# Redesigning a minibinder for TagF

The target is TagF, a type VI secretion system-associated protein from *Shimia*.

Target sequence: MVSDHAPAYQETTGFFGKVPGAGDFVARGLSPGVRGVLDRFLTTKLGQAAHQPERWPKGGIRAAITGPSGPLLLCVVPSLDAHKRAFPVAACVALNKADQTAADAWAEAVIDPLWHEDQVEALYEALRTAPKPASSETPISVPTLWQDQTAPQDPDQAIRELF

Starting binder: SESVAERIRRKGREAAARNGIDFDRLEAALDGADPDDPRVRRARRIIRMGKRILLFGIPPDRAFRAIRADLDALV

Predicted structure:
């Protein structure tokens, strides 16, 4: 294996989930193992909530979770596939030791494409240009989940309060 | 004068009172507005959330009600 220019772990934004223009689950721009982590997280924590799209915050659900090679930062909105089967779509980037301010700045860069782009390649093109979050001396704890203008919480507690 | 938020709330109520809400028309009401204005960007985001909710088959008046508090918070 040649690795003289191997990409850094999830340094650019990718995504996993359902997109209205696709017939099934889609992933783009994800480092090895990340899709599986996102699938398990979304399925166990937010899959049922996707059936209540009107209850989701306008800024999406934001989370920091353990990834296969380091912590991941997520921004998640409700979605569906071309067959109207509900399941979220999540943008994902390496957490990069971000604090909440940096994480929220990244989330603001991805939230509009997540709500608006119904076509897979248009979504990916919009997401992959988002700047990675800046590092901080006081990074967000992992695991945590929050919404715009709220403090990070335990994911299970935050989800119970939302839905 | 009428703010962006007030215009969109008013147009949403008018559409609901007549025959239902047309989110494409609500979004088009922003076409002349400055796309870099933060209030325009927030309004467009809120409307796009409503359009996504509508794809689930939720009636337009319920989809509008789901975003109404956010529209009311725009100044």
């Amino acid at each position: 294996m040649v690795s003289d220019h191997a990409p850094a772990y999830q340094e650019t934004t990718g995504f996993f989930g359902k997109v209205p223009g696709a017939g099934d689950f889609v992933a783009r721009g994800l480092s090895p193992g990340v899709r599986g982590v996102l699938d398990r997280f979304l399925t166990t924590k937010l899959g049922q909530a996707a059936h209540q799209p009107e209850r989701w915050p306008k800024g999406g659900i934001r989370a920091a979770i353990t990834g296969p090679s380091g912590p991941l930062l997520l921004c998640v909105v409700p979605s569906l596939d071309a067959h109207k089967r509900a399941f979220p779509v999540a943008a994902c980037v390496a957490l990069n030791k971000a604090d909440q301010t940096a994480a929220d700045a990244w989330a603001e860069a991805v939230i509009d494409p997540l709500w608006h782009e119904d076509q897979v390649e248009a979504l990916y093109e919009a997401l992959r240009t988002a700047p990675k979050p800046a590092s901080s001396e006081t990074p967000i704890s992992v695991p945590t989940l929050w919404q715009d203008q709220t403090a990070p919480q335990d994911p299970d507690q935050a989800i119970r309060e939302l839905f | 004068s009428e703010s962006v938020a007030e215009r969109i709330r008013r147009k949403g109520r008018e559409a609901a009172a007549r025959n239902g809400i047309d989110f494409d028309r609500l979004e088009a009401a922003l076409d002349g507005a400055d796309p870099d204005d933060p209030r325009v960007r927030r309004a467009r985001r809120i409307i796009r959330m409503g359009k996504r909710i509508l794809l689930f088959g939720i009636p337009p008046d319920r989809a509008f009600r789901a975003i109404r508090a956010d529209l009311d918070a725009l100044v």

All structures and outcomes here are computed predictions, untested by experiment.

## Round 1

The first variant modeled combined D31→A, I53→M, F56→W and D70→E, and it appeared to impair binding severely. Originally, the binder's I53 rested against target P53 and E54, F56 nestled among target P53, P78, S79, L80 and A86, and D70 formed a salt bridge with target K58. D31, in a binder loop, had no stable contact. The variant could not be placed reliably, so the starting design remained the baseline.

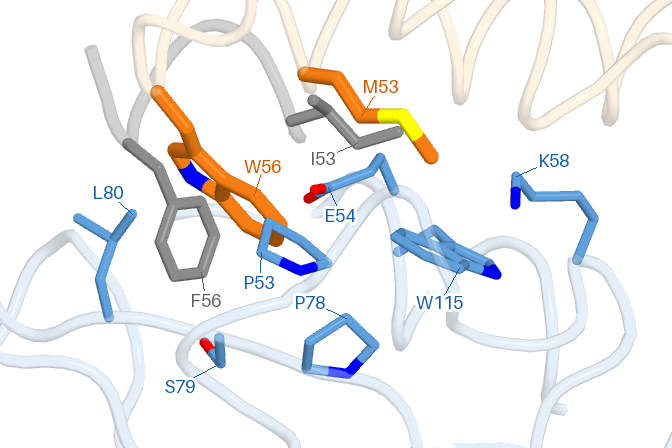
F56→W and I53→M near target P53, E54 and L80, with old side chains gray, new ones orange and target residues blue. Throughout, dashed lines are the polar contacts of just the one model drawn; the description keeps to bonds found in a majority of the models.

## Round 2

Carrying R45→N and F56→W, the binder was predicted to interact far more weakly than the baseline. No dependable binding mode emerged. Neutral asparagine cannot replace R45's salt bridges to target E108 and D112, and tryptophan may have crowded the site that held F56.

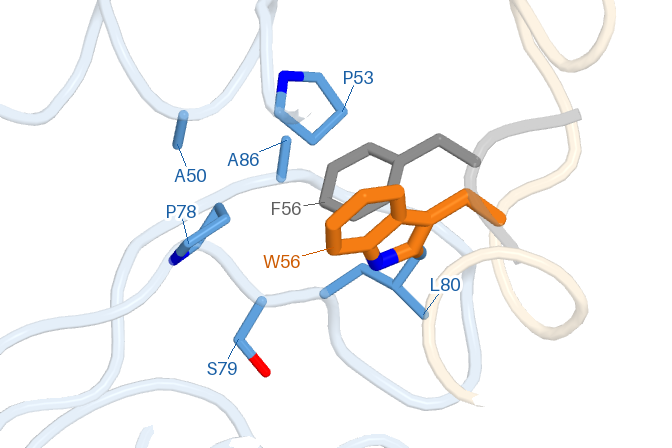
F56→W beside target P53, P78 and L80.

## Round 3

Predicted engagement of the target by the R52→A, I53→M variant waned sharply, leaving its placement uncertain. Binder R52 had hydrogen-bonded to the backbone of target P78, L114 and W115 and paired with target D118. Alanine's side chain can do neither, a plausible cause, although the methionine may have contributed.

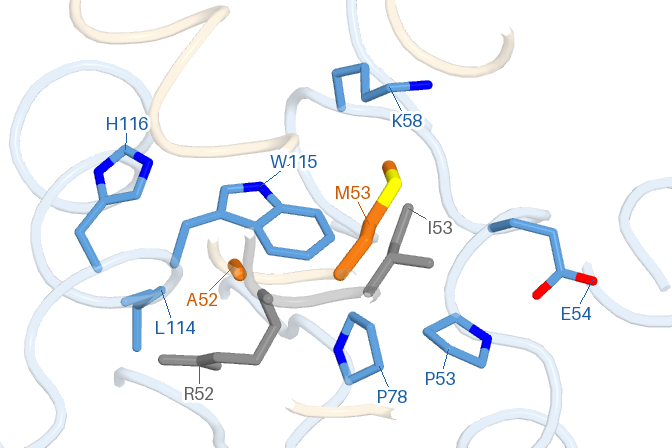
R52→A and I53→M near target P53, P78, L114 and W115.

## Round 4

Modeled next were L55→I and F56→L, which appeared to impair binding. Leucine kept F56's partners. Isoleucine at 55 still met target L80 but lost the contact with target P20 and a backbone hydrogen bond to target K84, suggesting that shape matters alongside hydrophobicity.

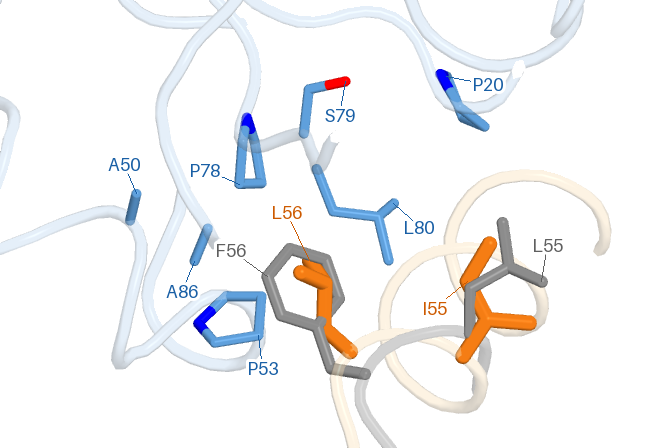
F56→L and L55→I near target P20, P53 and L80.

## Round 5

With R48→K and F56→A, the predicted interaction roughly matched the baseline, which was retained. Binder K48 stayed against target H116, trading a hydrogen bond there for a salt bridge to target D118, while A56 merely grazed target K84. The binder shifted and its R41 reached target E108 and D112, perhaps offsetting the missing ring.

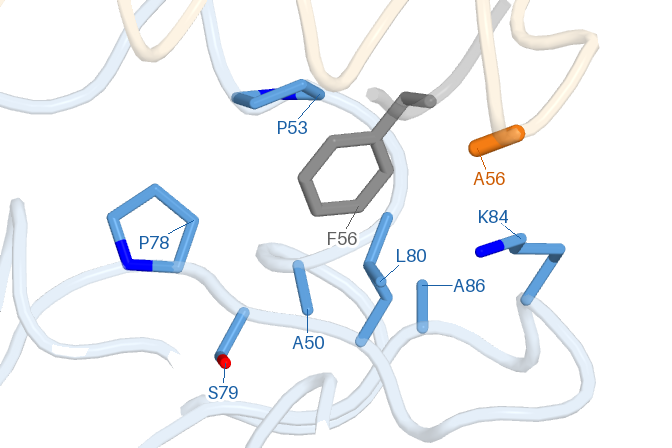
F56→A near target P53, L80 and K84.

## Round 6

Predicted engagement by the M49→I, I53→F variant intensified greatly. Like methionine, binder I49 lay against target K58 and W115. F53 kept the contacts with target P53 and E54 and also reached K58 and W115. The broad ring plausibly filled this surface better, though neither mutation was tested alone. Both entered the baseline.

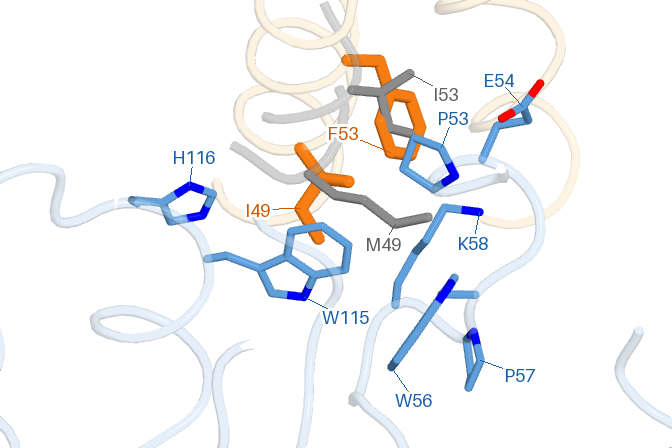
I53→F and M49→I near target P53, E54, K58 and W115.

## Round 7

This round modeled R45→K, L55→N, F56→A and I58→V, which appeared to weaken binding. Binder K45 kept the salt bridge to target D112 but lost the one to E108. N55 exchanged packing against target L80 for a hydrogen bond to K84, and A56 retained only L80 among the ring's partners. V58, in a binder loop, preserved its contacts.

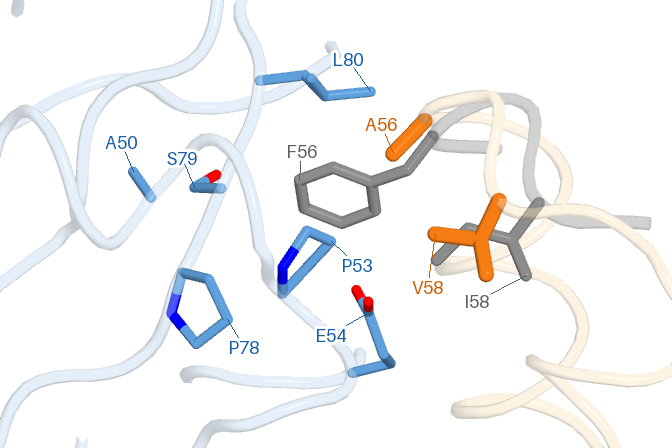
F56→A and I58→V near target P53, E54 and L80.

## Round 8

Carrying F53→N and F56→E, the binder had a far weaker predicted interaction than the baseline and no reliable placement. Both rings had covered target P53 and its surroundings. Polar replacements are costly to withdraw from water and probably suited this largely nonpolar patch poorly.

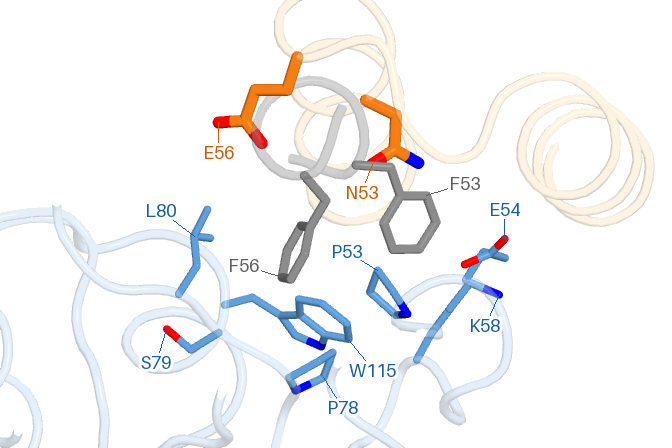
F56→E and F53→N, overlaid on the baseline pose, near target P53, L80 and W115.

## Round 9

Computed engagement by the L55→I, F56→P variant fell steeply, and no convincing complex formed. Both positions had touched target L80. Proline removes the aromatic ring and a backbone hydrogen-bond donor, so it may also have distorted the end of the binder's third helix.

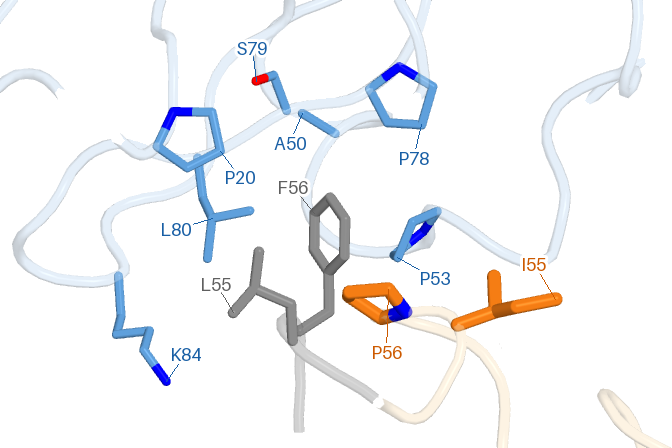
F56→P and L55→I, overlaid on the baseline pose, near target P53, P78 and L80.

## Round 10

Modeled together, A15→L, I49→A, R52→K and R68→D appeared to enhance binding. Binder K52 gave up arginine's salt bridge to target D118 and hydrogen-bonded to target S79 and the backbone of P78 and L114. Backbone carbonyls are good partners for lysine's charged tip. The small A49 still touched target K58 and W115, and binder R41 gained a salt bridge to target D112. Binder positions 15 and 68 made no lasting contact. Credit could not be divided, and all four mutations joined the baseline.

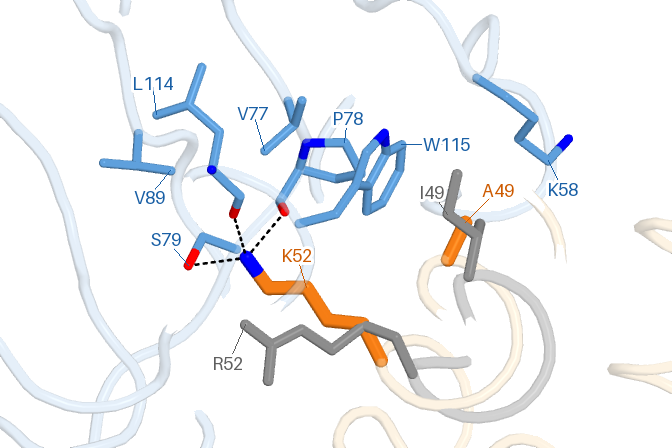
R52→K and I49→A near target K58, P78, S79, L114 and W115.

## Round 11

With R45→L, A49→E, F53→D and R62→M, the predicted interaction was far weaker than the baseline's, with no trustworthy arrangement. The binder lost arginines that had paired with target E108, D112 and E54, and gained acids at positions that had faced target W115. Both changes probably suited this acid-rimmed hydrophobic surface badly.

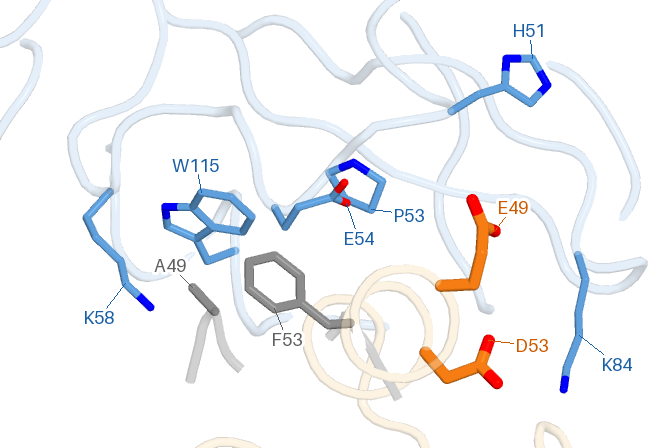
F53→D and A49→E near target E54, K58 and W115.

## Round 12

Predicted engagement by the K52→R, F53→M, P59→D, A66→S variant persisted about unchanged, and the baseline stood. Arginine recovered the salt bridge to target D118, while methionine fell short of target K58 and W115. These effects may have cancelled, but the ring was evidently dispensable in this combination. Binder S66 still met target E54, and position 59 stayed out of steady contact.

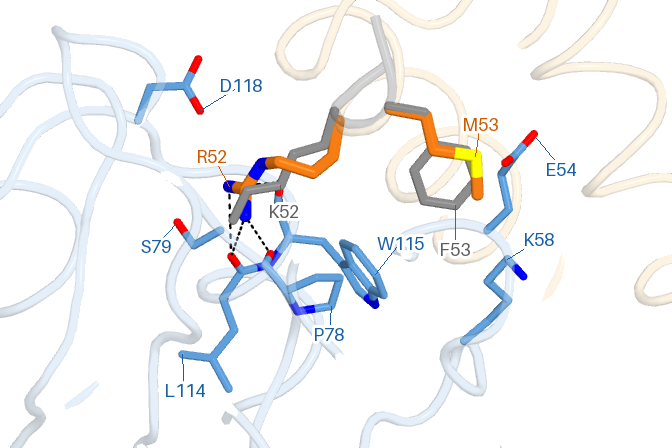
K52→R and F53→M near target K58, W115 and D118.

## Round 13

Here the model examined A49→M and F53→I, both returns to starting residues, and they appeared to impair binding greatly. Methionine kept alanine's partners, but isoleucine missed target K58 and W115, and binder R41 lost its salt bridge. Since round 12 tolerated losing the ring, branching at 53 or bulk at 49 may also have mattered.

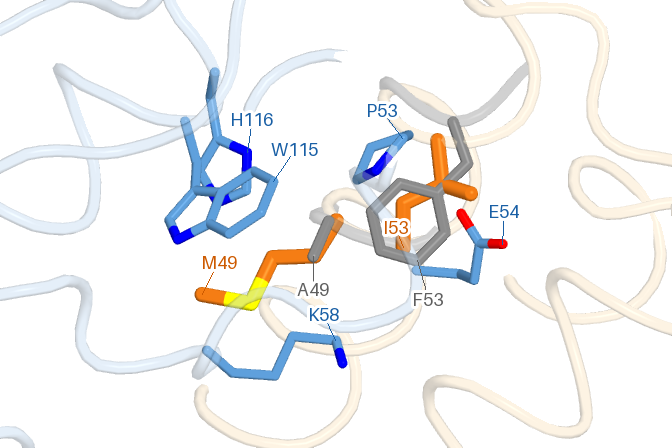
F53→I and A49→M near target P53, K58 and W115.

## Round 14

Bearing K52→Y, L55→Q, A66→K and D70→H, the binder was predicted to interact far more weakly than the baseline and could not be positioned with confidence. Tyrosine probably fit poorly where lysine had met the target backbone. The mutations also removed the leucine beside target L80 and the acid paired with target K58, leaving the cause unresolved.

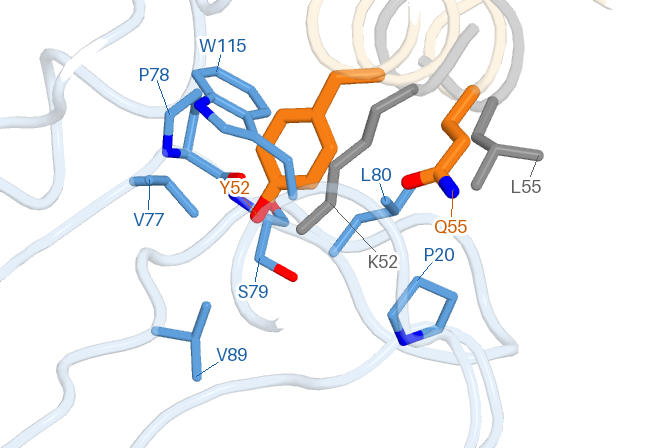
K52→Y and L55→Q, overlaid on the baseline pose, near target P78, L80 and W115.

## Round 15

Modeled engagement by the R42→Q, L55→A variant waned sharply. Glutamine lost R42's salt bridge to target D148. Alanine kept the backbone hydrogen bond to target K84 but no longer covered P20 and L80, while binder K52 let go of target P78 and S79. Leucine may help seat this stretch of helix.

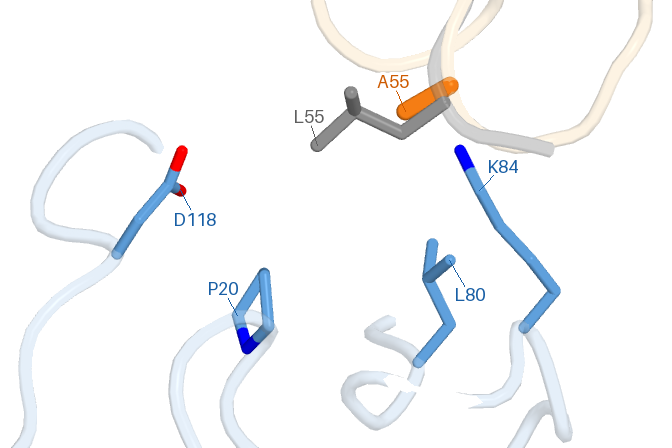
L55→A near target P20, L80 and K84.

## Round 16

The pair modeled here, A49→V and D70→K, appeared to impair binding. Binder K70 replaced a salt bridge with a like charge beside target K58. V49 touched only target W115, and binder F53 lost both K58 and W115. Charge repulsion or crowding by the branched valine could explain this.

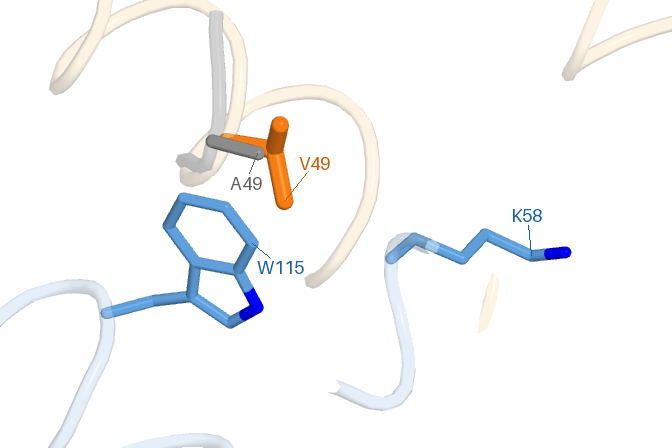
A49→V beside target K58 and W115.

## Round 17

Carrying I46→V, K52→R, F56→W and I58→D, the binder formed a far weaker predicted interaction than the baseline. Its V46 still met target K58, R52 paired with target D118, and W56 kept all its partners except target A86. Binder position 58 lost its glancing contacts and R41 its salt bridge. These modest changes do not readily explain so large a drop.

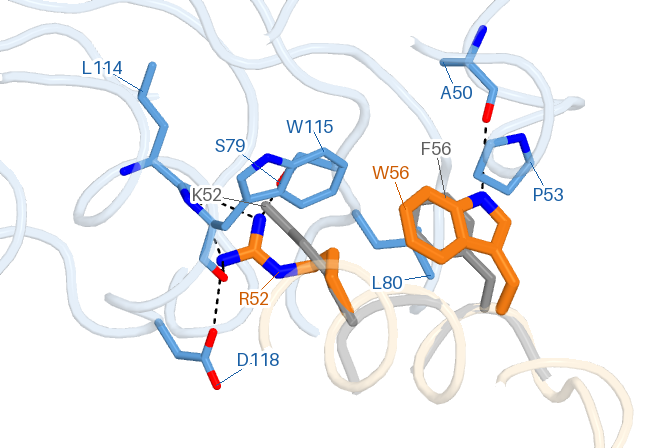
K52→R and F56→W near target P53, L80, W115 and D118.

## Round 18

Predicted engagement by the L55→D, I67→L variant waned. Aspartate only brushed target L80 and K84, giving up leucine's packing and backbone hydrogen bond, while binder position 67 skimmed target K58 as before. Putting a charge against a nonpolar patch seems the likelier cause.

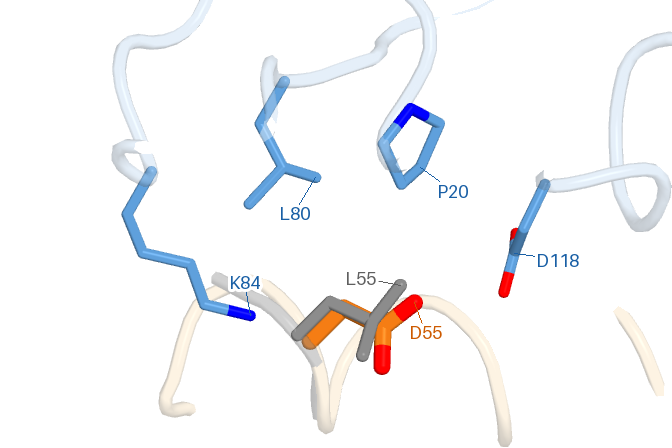
L55→D near target P20, L80 and K84.

## The resulting design

The best design came from round 10. It differed from the start by A15→L, M49→A, R52→K, I53→F and R68→D, and was predicted to bind far better.

Final binder: SESVAERIRRKGRELAARNGIDFDRLEAALDGADPDDPRVRRARRIIRAGKKFLLFGIPPDRAFRAIDADLDALV

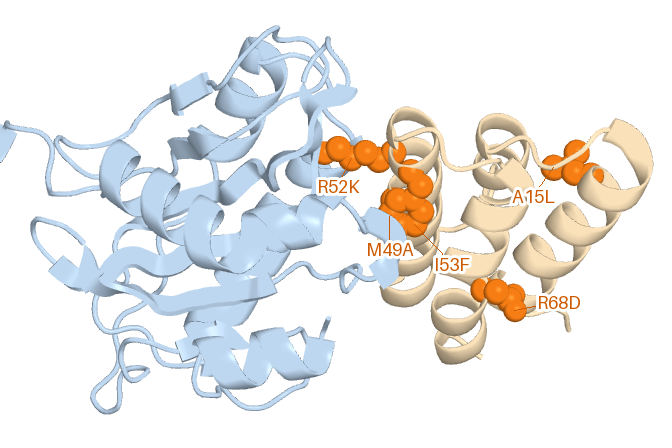
The final complex, with the target pale blue, the binder pale orange and side chains that differ from the start as orange spheres.

## What TagF wants from a binder

The predictions favor an interface carried by the binder's third helix. Its hydrophobic center has phenylalanine at 53 spanning target P53 to W115, a small alanine at 49, leucine at 55 against target P20 and L80, and phenylalanine at 56 beside target P78. Position 52 suits lysine or arginine, whose long, positive side chains reach the target backbone.

Around that center, the models favor complementary charges: binder R41 and R45 by target D112 and E108, R42 by target D148, R62 by target E54, and D70 by target K58.

They disfavor polar residues at binder positions 53 and 55, alanine or tyrosine at 52, tryptophan, proline or glutamate at 56, and charge reversal at 70. Because the mutations always came in groups, each preference remains an inference.